# Side-chain swaps in a minibinder against a Lachnospiraceae phosphotyrosine protein phosphatase

The target phosphatase: MNNINRVIFASGSGTSRAPMATAIFHAIPHSRPIICEARGLIVQFPEPLNQKADAVLISNGIELKDYSSKQLQDTDFSENTLVITMEEAGLRKILSEYSNATEENTRLLNELVGDELEVMDPYGGSVQTYGLCYEVLKVSIEKLIKLLEA

The starting minibinder, 74 residues long: VLKDSFTDEEWEEGLKDAKESYKEMTLQEKRSLAFLYNFHLGKNYKFDELSPEEQEGVIVYAFIFVNYYLPKNQ

Backbone model:
Amino acid sequence: MNNINRVIFASGSGTSRAPMATAIFHAIPHSRPIICEARGLIVQFPEPLNQKADAVLISNGIELKDYSSKQLQDTDFSENTLVITMEEAGLRKILSEYSNATEENTRLLNELVGDELEVMDPYGGSVQTYGLCYEVLKVSIEKLIKLLEA
Amino acid sequence: VLKDSFTDEEWEEGLKDAKESYKEMTLQEKRSLAFLYNFHLGKNYKFDELSPEEQEGVIVYAFIFVNYYLPKNQ
Repeated sequence: MNNINRVIFASGSGTSRAPMATAIFHAIPHSRPIICEARGLIVQFPEPLNQKADAVLISNGIELKDYSSKQLQDTDFSENTLVITMEEAGLRKILSEYSNATEENTRLLNELVGDELEVMDPYGGSVQTYGLCYEVLKVSIEKLIKLLEA
Repeated sequence: VLKDSFTDEEWEEGLKDAKESYKEMTLQEKRSLAFLYNFHLGKNYKFDELSPEEQEGVIVYAFIFVNYYLPKNQ
């Protein structure tokens, strides 16, 4: 995986898990440059970062300025790019709907890092629910960076 | 032991909070807590195979770890 120079995290609306994942990815030290972006699977119009997700990032010393959700597009599946999803259903949706998506360039985060647990959707939950989601993402992304930069 | 990281007052407060929160937790929240506890403390609980009493015990401890210990020690 040392040939990957761009990571795209994709989640449902692109307002919670995906942007938190990018913020965590940027906050962790890297041995080489890797571009990290967020997308939504269903984005009717650009939306800001979820307020509870923002609060959790801030409480962890992370600021994600000027975030606006963006629809995943077929042109996102380019050479040396890895698209990473949060749930099995999201993975299946991408593989069925995007002509450039393959099982090599599109991966489920927990399976990629060898974990049993998908990253839960925190929507409708408390700030503690978003905080729990953040901690699961942090663990998974620490493992991911080790894989990418080995 | 996790309790040793707290004063008696802190531990009793965390325990009370965890037990009250457990009543309202979703299954996915419980599984996420068990995952984090296993990861951070080197445990290998198979959460879905535990008895209901064991599940509550694991989740009460995991809640205190995630919400009280991790913020205090990061």

The site combines a helical surface of the target, including Thr129, Leu132, Glu135, Val136 and Val139, with loop residues Asp115, Leu117 and Met120. It is largely hydrophobic, with some polar and acidic groups, and the binder meets it mainly through its second helix. All structures and outcomes here are computed rather than measured, so real binding may differ.

## S32Q

The first candidate, S32Q, is predicted to be deleterious. The binder's Ser32, in helix 2, rests against target Leu132. The longer glutamine also reaches target Met120 and Val136 and hydrogen-bonds to the backbone of Glu118. Elsewhere, binder Gln74 gains a hydrogen bond to target Asn60, but binder Phe35 loses target Leu117. The added bulk may disturb neighbouring packing, and the starting design remains the running best.

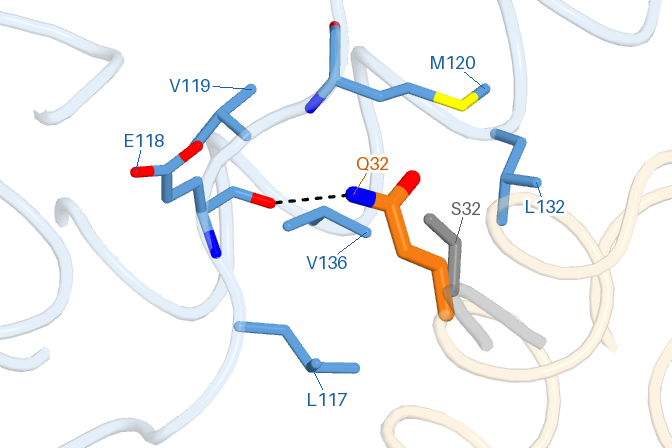
S32Q near target Glu118, Met120, Leu132 and Val136, with the old side chain in gray, the new one in orange and target residues in blue. These views use one predicted model apiece and draw its polar contacts as dashes; some don't hold up in repeat predictions, and the text doesn't count them.

## V1G

Trimming the binder's first residue with V1G is expected to help. Neither valine nor glycine keeps a lasting contact with the target from this loop position. Binder Phe63, in helix 3, now meets target Gln128, though the contacts do not explain how the swap brings that about. Gly1 is carried forward.

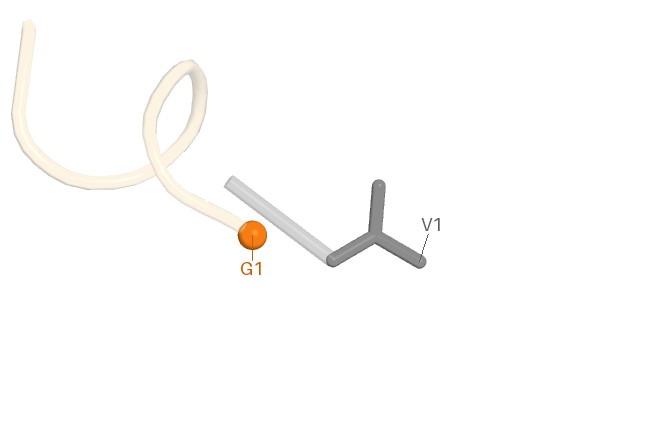
V1G, with no target residue near enough to be drawn.

## E29R

E29R is predicted to be strongly deleterious. The binder's Glu29, in helix 2, lies against target Met120, Thr129 and Leu132 and hydrogen-bonds to Thr129. With arginine, the binder can no longer be placed reliably. A longer, positive side chain that cannot accept a hydrogen bond is probably a poor match here, so Glu29 stays.

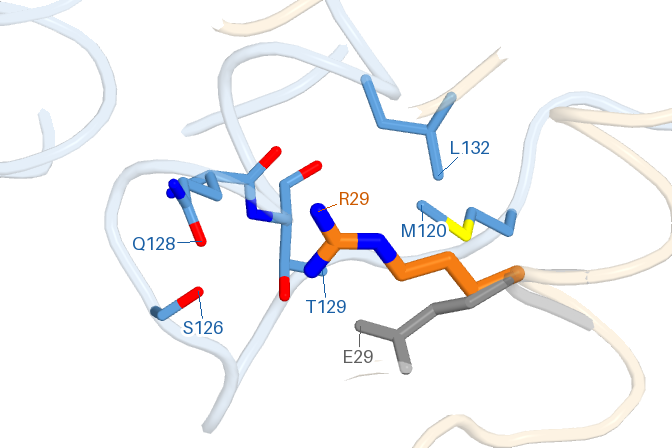
E29R laid onto the earlier design's pose, near target Met120, Thr129 and Leu132.

## H40M

The swap H40M is expected to hurt badly. The binder's His40, in helix 2, only grazes target Val139, yet methionine leaves the arrangement of the complex uncertain. So faint a contact does not explain so large an effect. Histidine is kept.

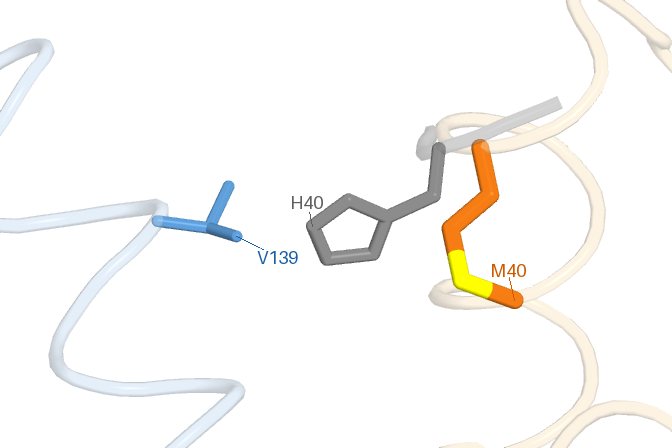
H40M superimposed on the earlier pose, beside target Val139.

## L36N

L36N is predicted to be highly deleterious. From helix 2, the binder's Leu36 presses on target Glu135 and Val136, while the asparagine variant has no dependable placement. Burying an amide without hydrogen-bond partners is costly, which may be the trouble here. Leucine remains.

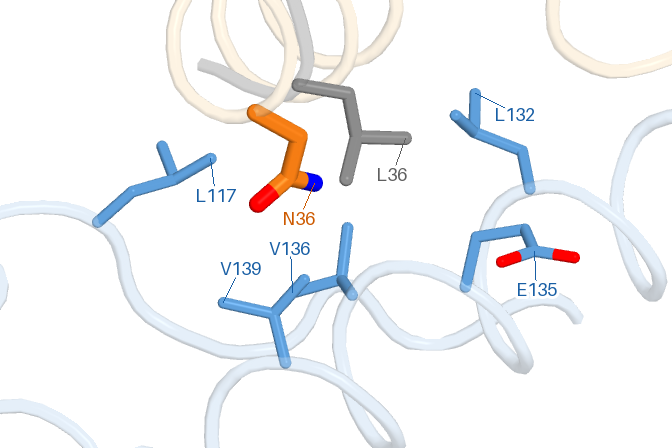
L36N laid onto the earlier pose, facing target Leu132, Glu135, Val136 and Val139.

## R31K and F39I

Two swaps in helix 2, R31K and F39I, are together predicted to be beneficial. The binder's Lys31 brushes target Leu117, as arginine did. Binder Ile39 keeps the phenylalanine's contact with target Val139 but gives up Lys143, and binder Lys46 gains a salt bridge to target Glu116. A compact, branched side chain may sit well against valine, but neither swap can be credited alone. Both enter the running best.

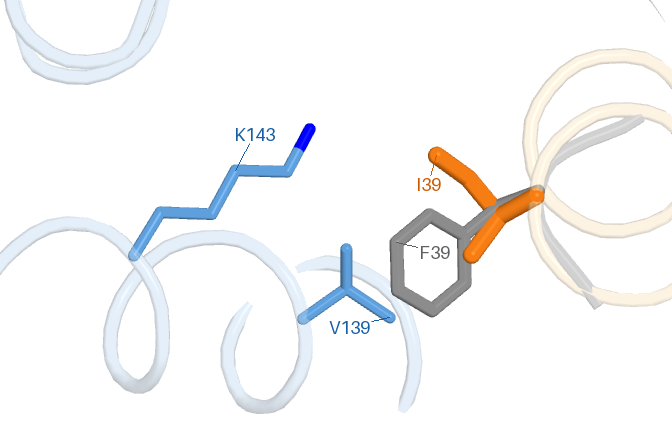
F39I beside target Val139 and Lys143.

## F35R

The candidate carrying F35R is expected to hurt the design greatly. The binder's Phe35, in helix 2, spans both parts of the site, touching Asp115 and Leu117 in the target's loop and Val136 and Val139 on its helix. Arginine yields no trustworthy model of the complex. Despite the nearby aspartate, a positive charge seems a poor trade for the ring's hydrophobic packing, and the swap is dropped.

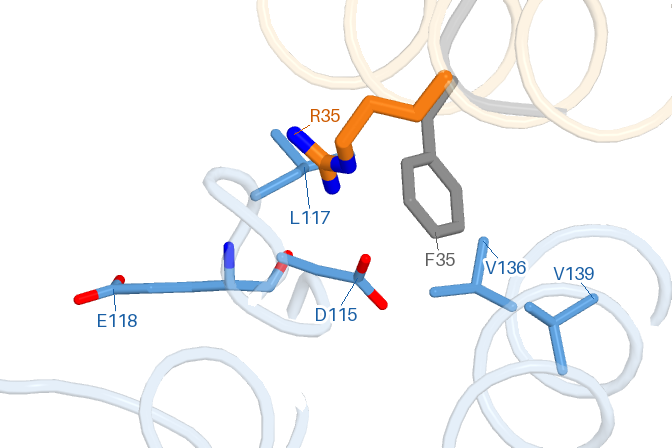
F35R overlaid on the earlier pose, among target Asp115, Leu117, Val136 and Val139.

## I39L

I39L is predicted to be deleterious. Either side chain on the binder contacts target Val139, but with leucine the salt bridge from binder Lys46 to target Glu116 disappears. The two isomers differ in where they branch, so shape may matter here, perhaps by subtly changing how the binder sits. Ile39 stays.

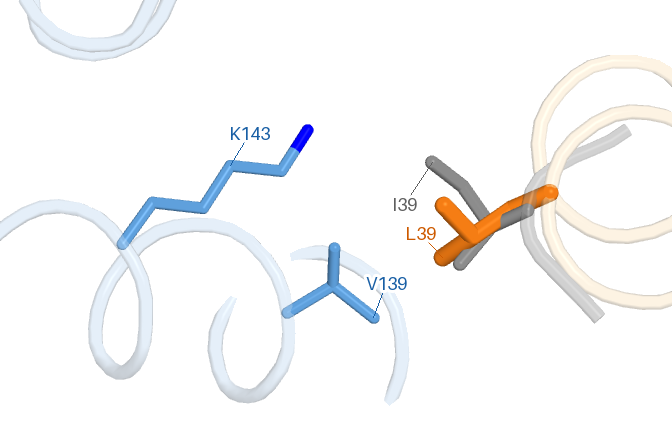
I39L next to target Val139 and Lys143.

## E29Q

E29Q is expected to hurt considerably. The binder's Gln29 still hydrogen-bonds to target Thr129 and touches Met120 and Leu132, but it no longer nestles against Thr129, and binder Lys46 loses its salt bridge to target Glu116. Glutamine has nearly the shape of glutamate, so this result and E29R together suggest that the carboxylate itself matters. Glu29 is retained.

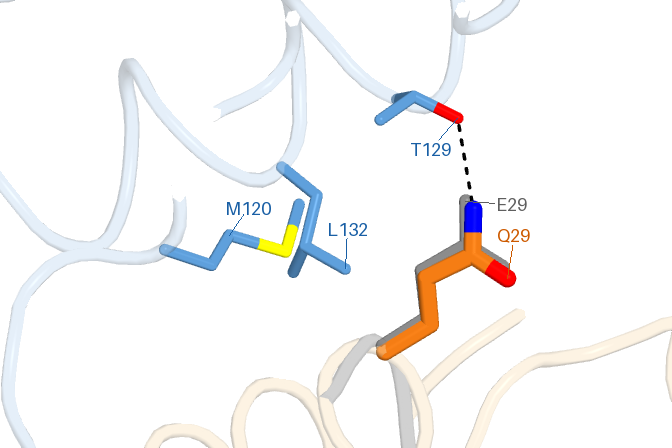
E29Q with target Met120, Thr129 and Leu132.

## F35I

The swap F35I is predicted to be strongly deleterious. Where the binder's Phe35 reaches from target Asp115 and Leu117 across to Val136 and Val139, isoleucine leaves the binding mode unresolved. Hydrophobicity alone appears insufficient, since a short, branched side chain probably cannot cover the same surface as a flat ring. The running best is unchanged.

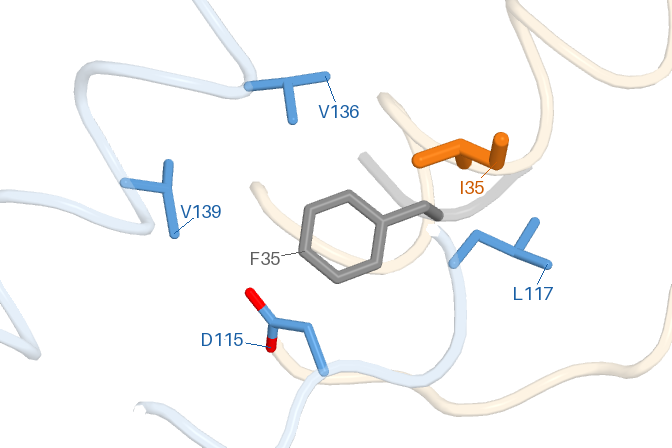
F35I among target Asp115, Leu117, Val136 and Val139.

## S32E

S32E is expected to hurt severely. The binder's small Ser32 fits against target Leu132, whereas glutamate gives no convincing placement. It likely brings the same crowding as glutamine, with the further cost of putting a charge among hydrophobic side chains. Serine stays.

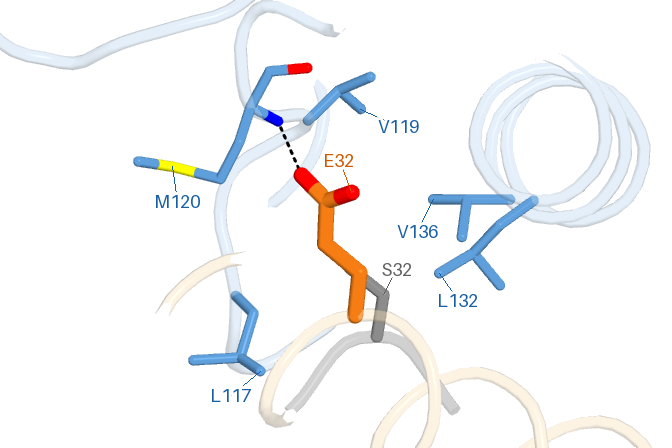
S32E near target Leu117, Met120, Leu132 and Val136.

## Q28E and F35W

Combining Q28E with F35W is predicted to be highly deleterious. In helix 2 of the running best, Gln28 leans on target Met120 and Phe35 bridges the target's loop and helix. With both swaps, the binder's position becomes uncertain. Tryptophan may be too large, or the new charge may be unwelcome beside methionine, but this candidate cannot separate the two. Neither is kept.

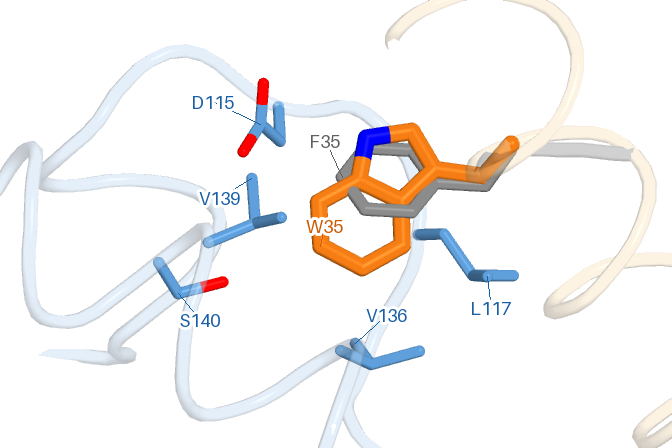
F35W laid onto the earlier pose, near target Asp115, Leu117, Val136 and Val139.

## L36E

L36E is expected to hurt a great deal. The binder's Leu36 sits against target Glu135 and Val136, and no reliable complex emerges with glutamate. Repulsion from Glu135 could contribute, but neutral asparagine also fares very poorly, so lost hydrophobic packing is the simpler shared explanation. Leu36 is retained.

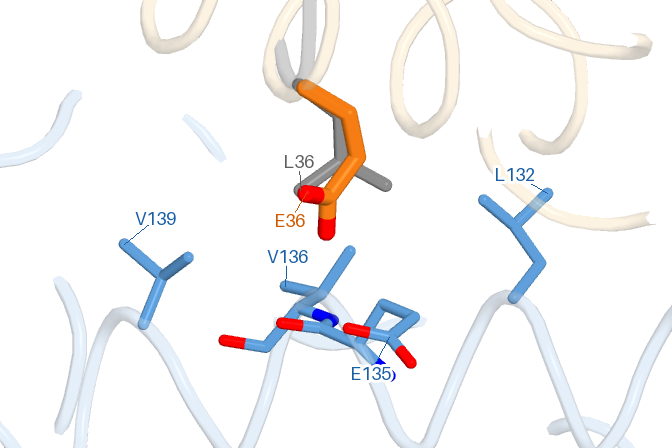
L36E superimposed on the earlier pose, facing target Leu132, Glu135, Val136 and Val139.

## T26S

T26S is predicted to be neutral. Neither threonine nor serine consistently touches the target from this binder loop, and the swap removes only a methyl group while preserving the hydroxyl. The running best keeps Thr26.

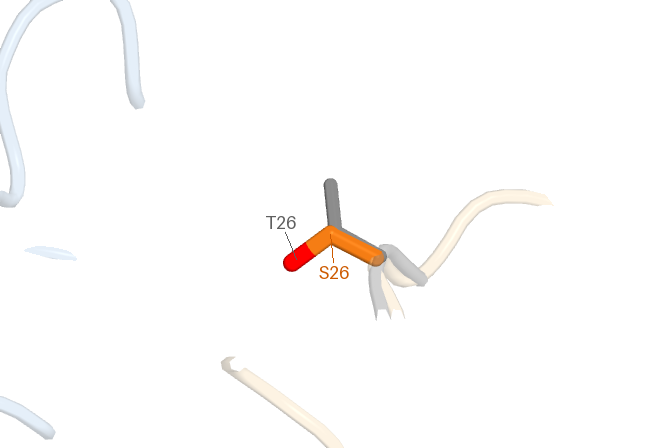
T26S, with no target residue close enough to appear.

## L33Y

The swap L33Y is predicted to be beneficial. The binder's residue 33, in helix 2, contacts target Leu132 both before and after. Tyrosine's broad ring may cover that leucine more fully, although the unchanged partner leaves the reason open. Tyr33 joins the running best.

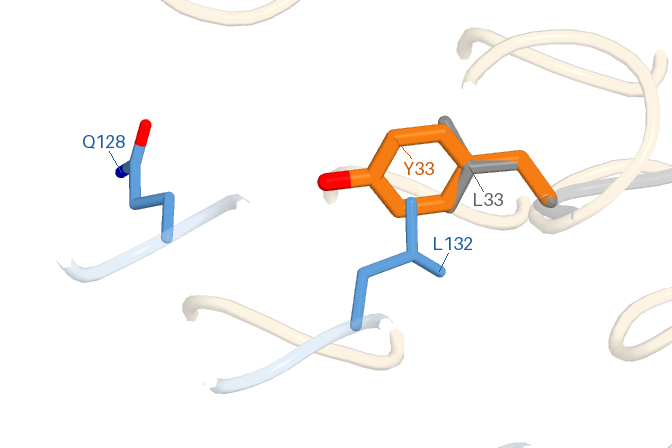
L33Y beside target Gln128 and Leu132.

## S32Q and K46Q

Together, S32Q and K46Q are expected to hurt substantially. The binder's Gln32 extends beyond serine's partner, target Leu132, to Leu117, Met120 and Val136, while binder Glu29 loses its packing against target Met120 and Thr129. Lys46, in a binder loop, has no persistent target contact in the current running best, and Gln46 only skims target Glu116. As with S32Q alone, glutamine seems to gain contacts at a neighbour's expense, but the larger penalty cannot be assigned to either swap. Both are discarded.

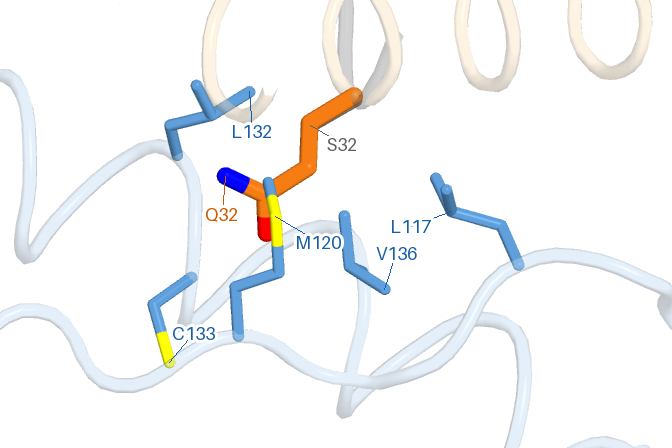
S32Q among target Leu117, Met120, Leu132 and Val136.

## The best design and what the target wants

The best design overall carries V1G, R31K, L33Y and F39I and is predicted to be far better than the start: GLKDSFTDEEWEEGLKDAKESYKEMTLQEKKSYAFLYNIHLGKNYKFDELSPEEQEGVIVYAFIFVNYYLPKNQ

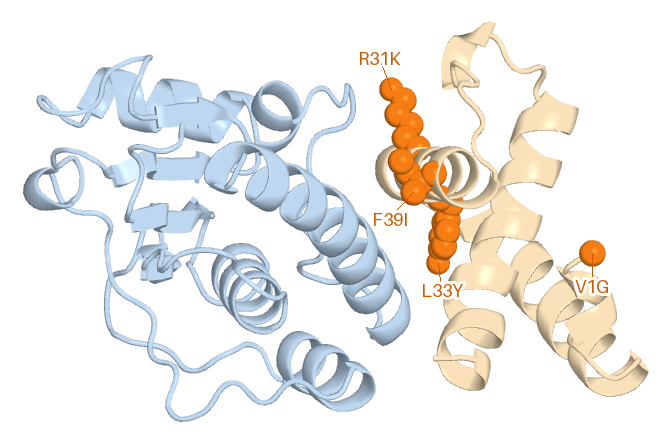
The whole final complex, with the target in pale blue, the binder in pale orange and side chains that differ from the start as orange spheres.

Helix 2 carries the modelled interface, with binder Gln28 on target Met120 and binder Lys31 on target Leu117 along the loop side. The other helices add support: binder Asp17 hydrogen-bonds to target Gln128, binder Phe63 and Asn67 rest against that same residue, and binder Leu70 meets target Glu135.

At the centre of the binder's face, the predictions favor glutamate at 29 to pair with target Thr129, a small serine at 32, phenylalanine at 35 to span the target's loop and helix, and hydrophobic leucine at 36. Around these, they prefer tyrosine to leucine at 33 and isoleucine to leucine at 39. They also favor keeping the binder's His40 and Gly1, for reasons the contacts do not reveal.

The changes to avoid, by these predictions, are neutralizing or reversing the charge at 29, placing long polar side chains at 32, trading the ring at 35 for a branched or charged group, and making 36 polar. A swap that touches more of the target can still be expected to hurt, so its neighbours' contacts deserve as much attention as its own.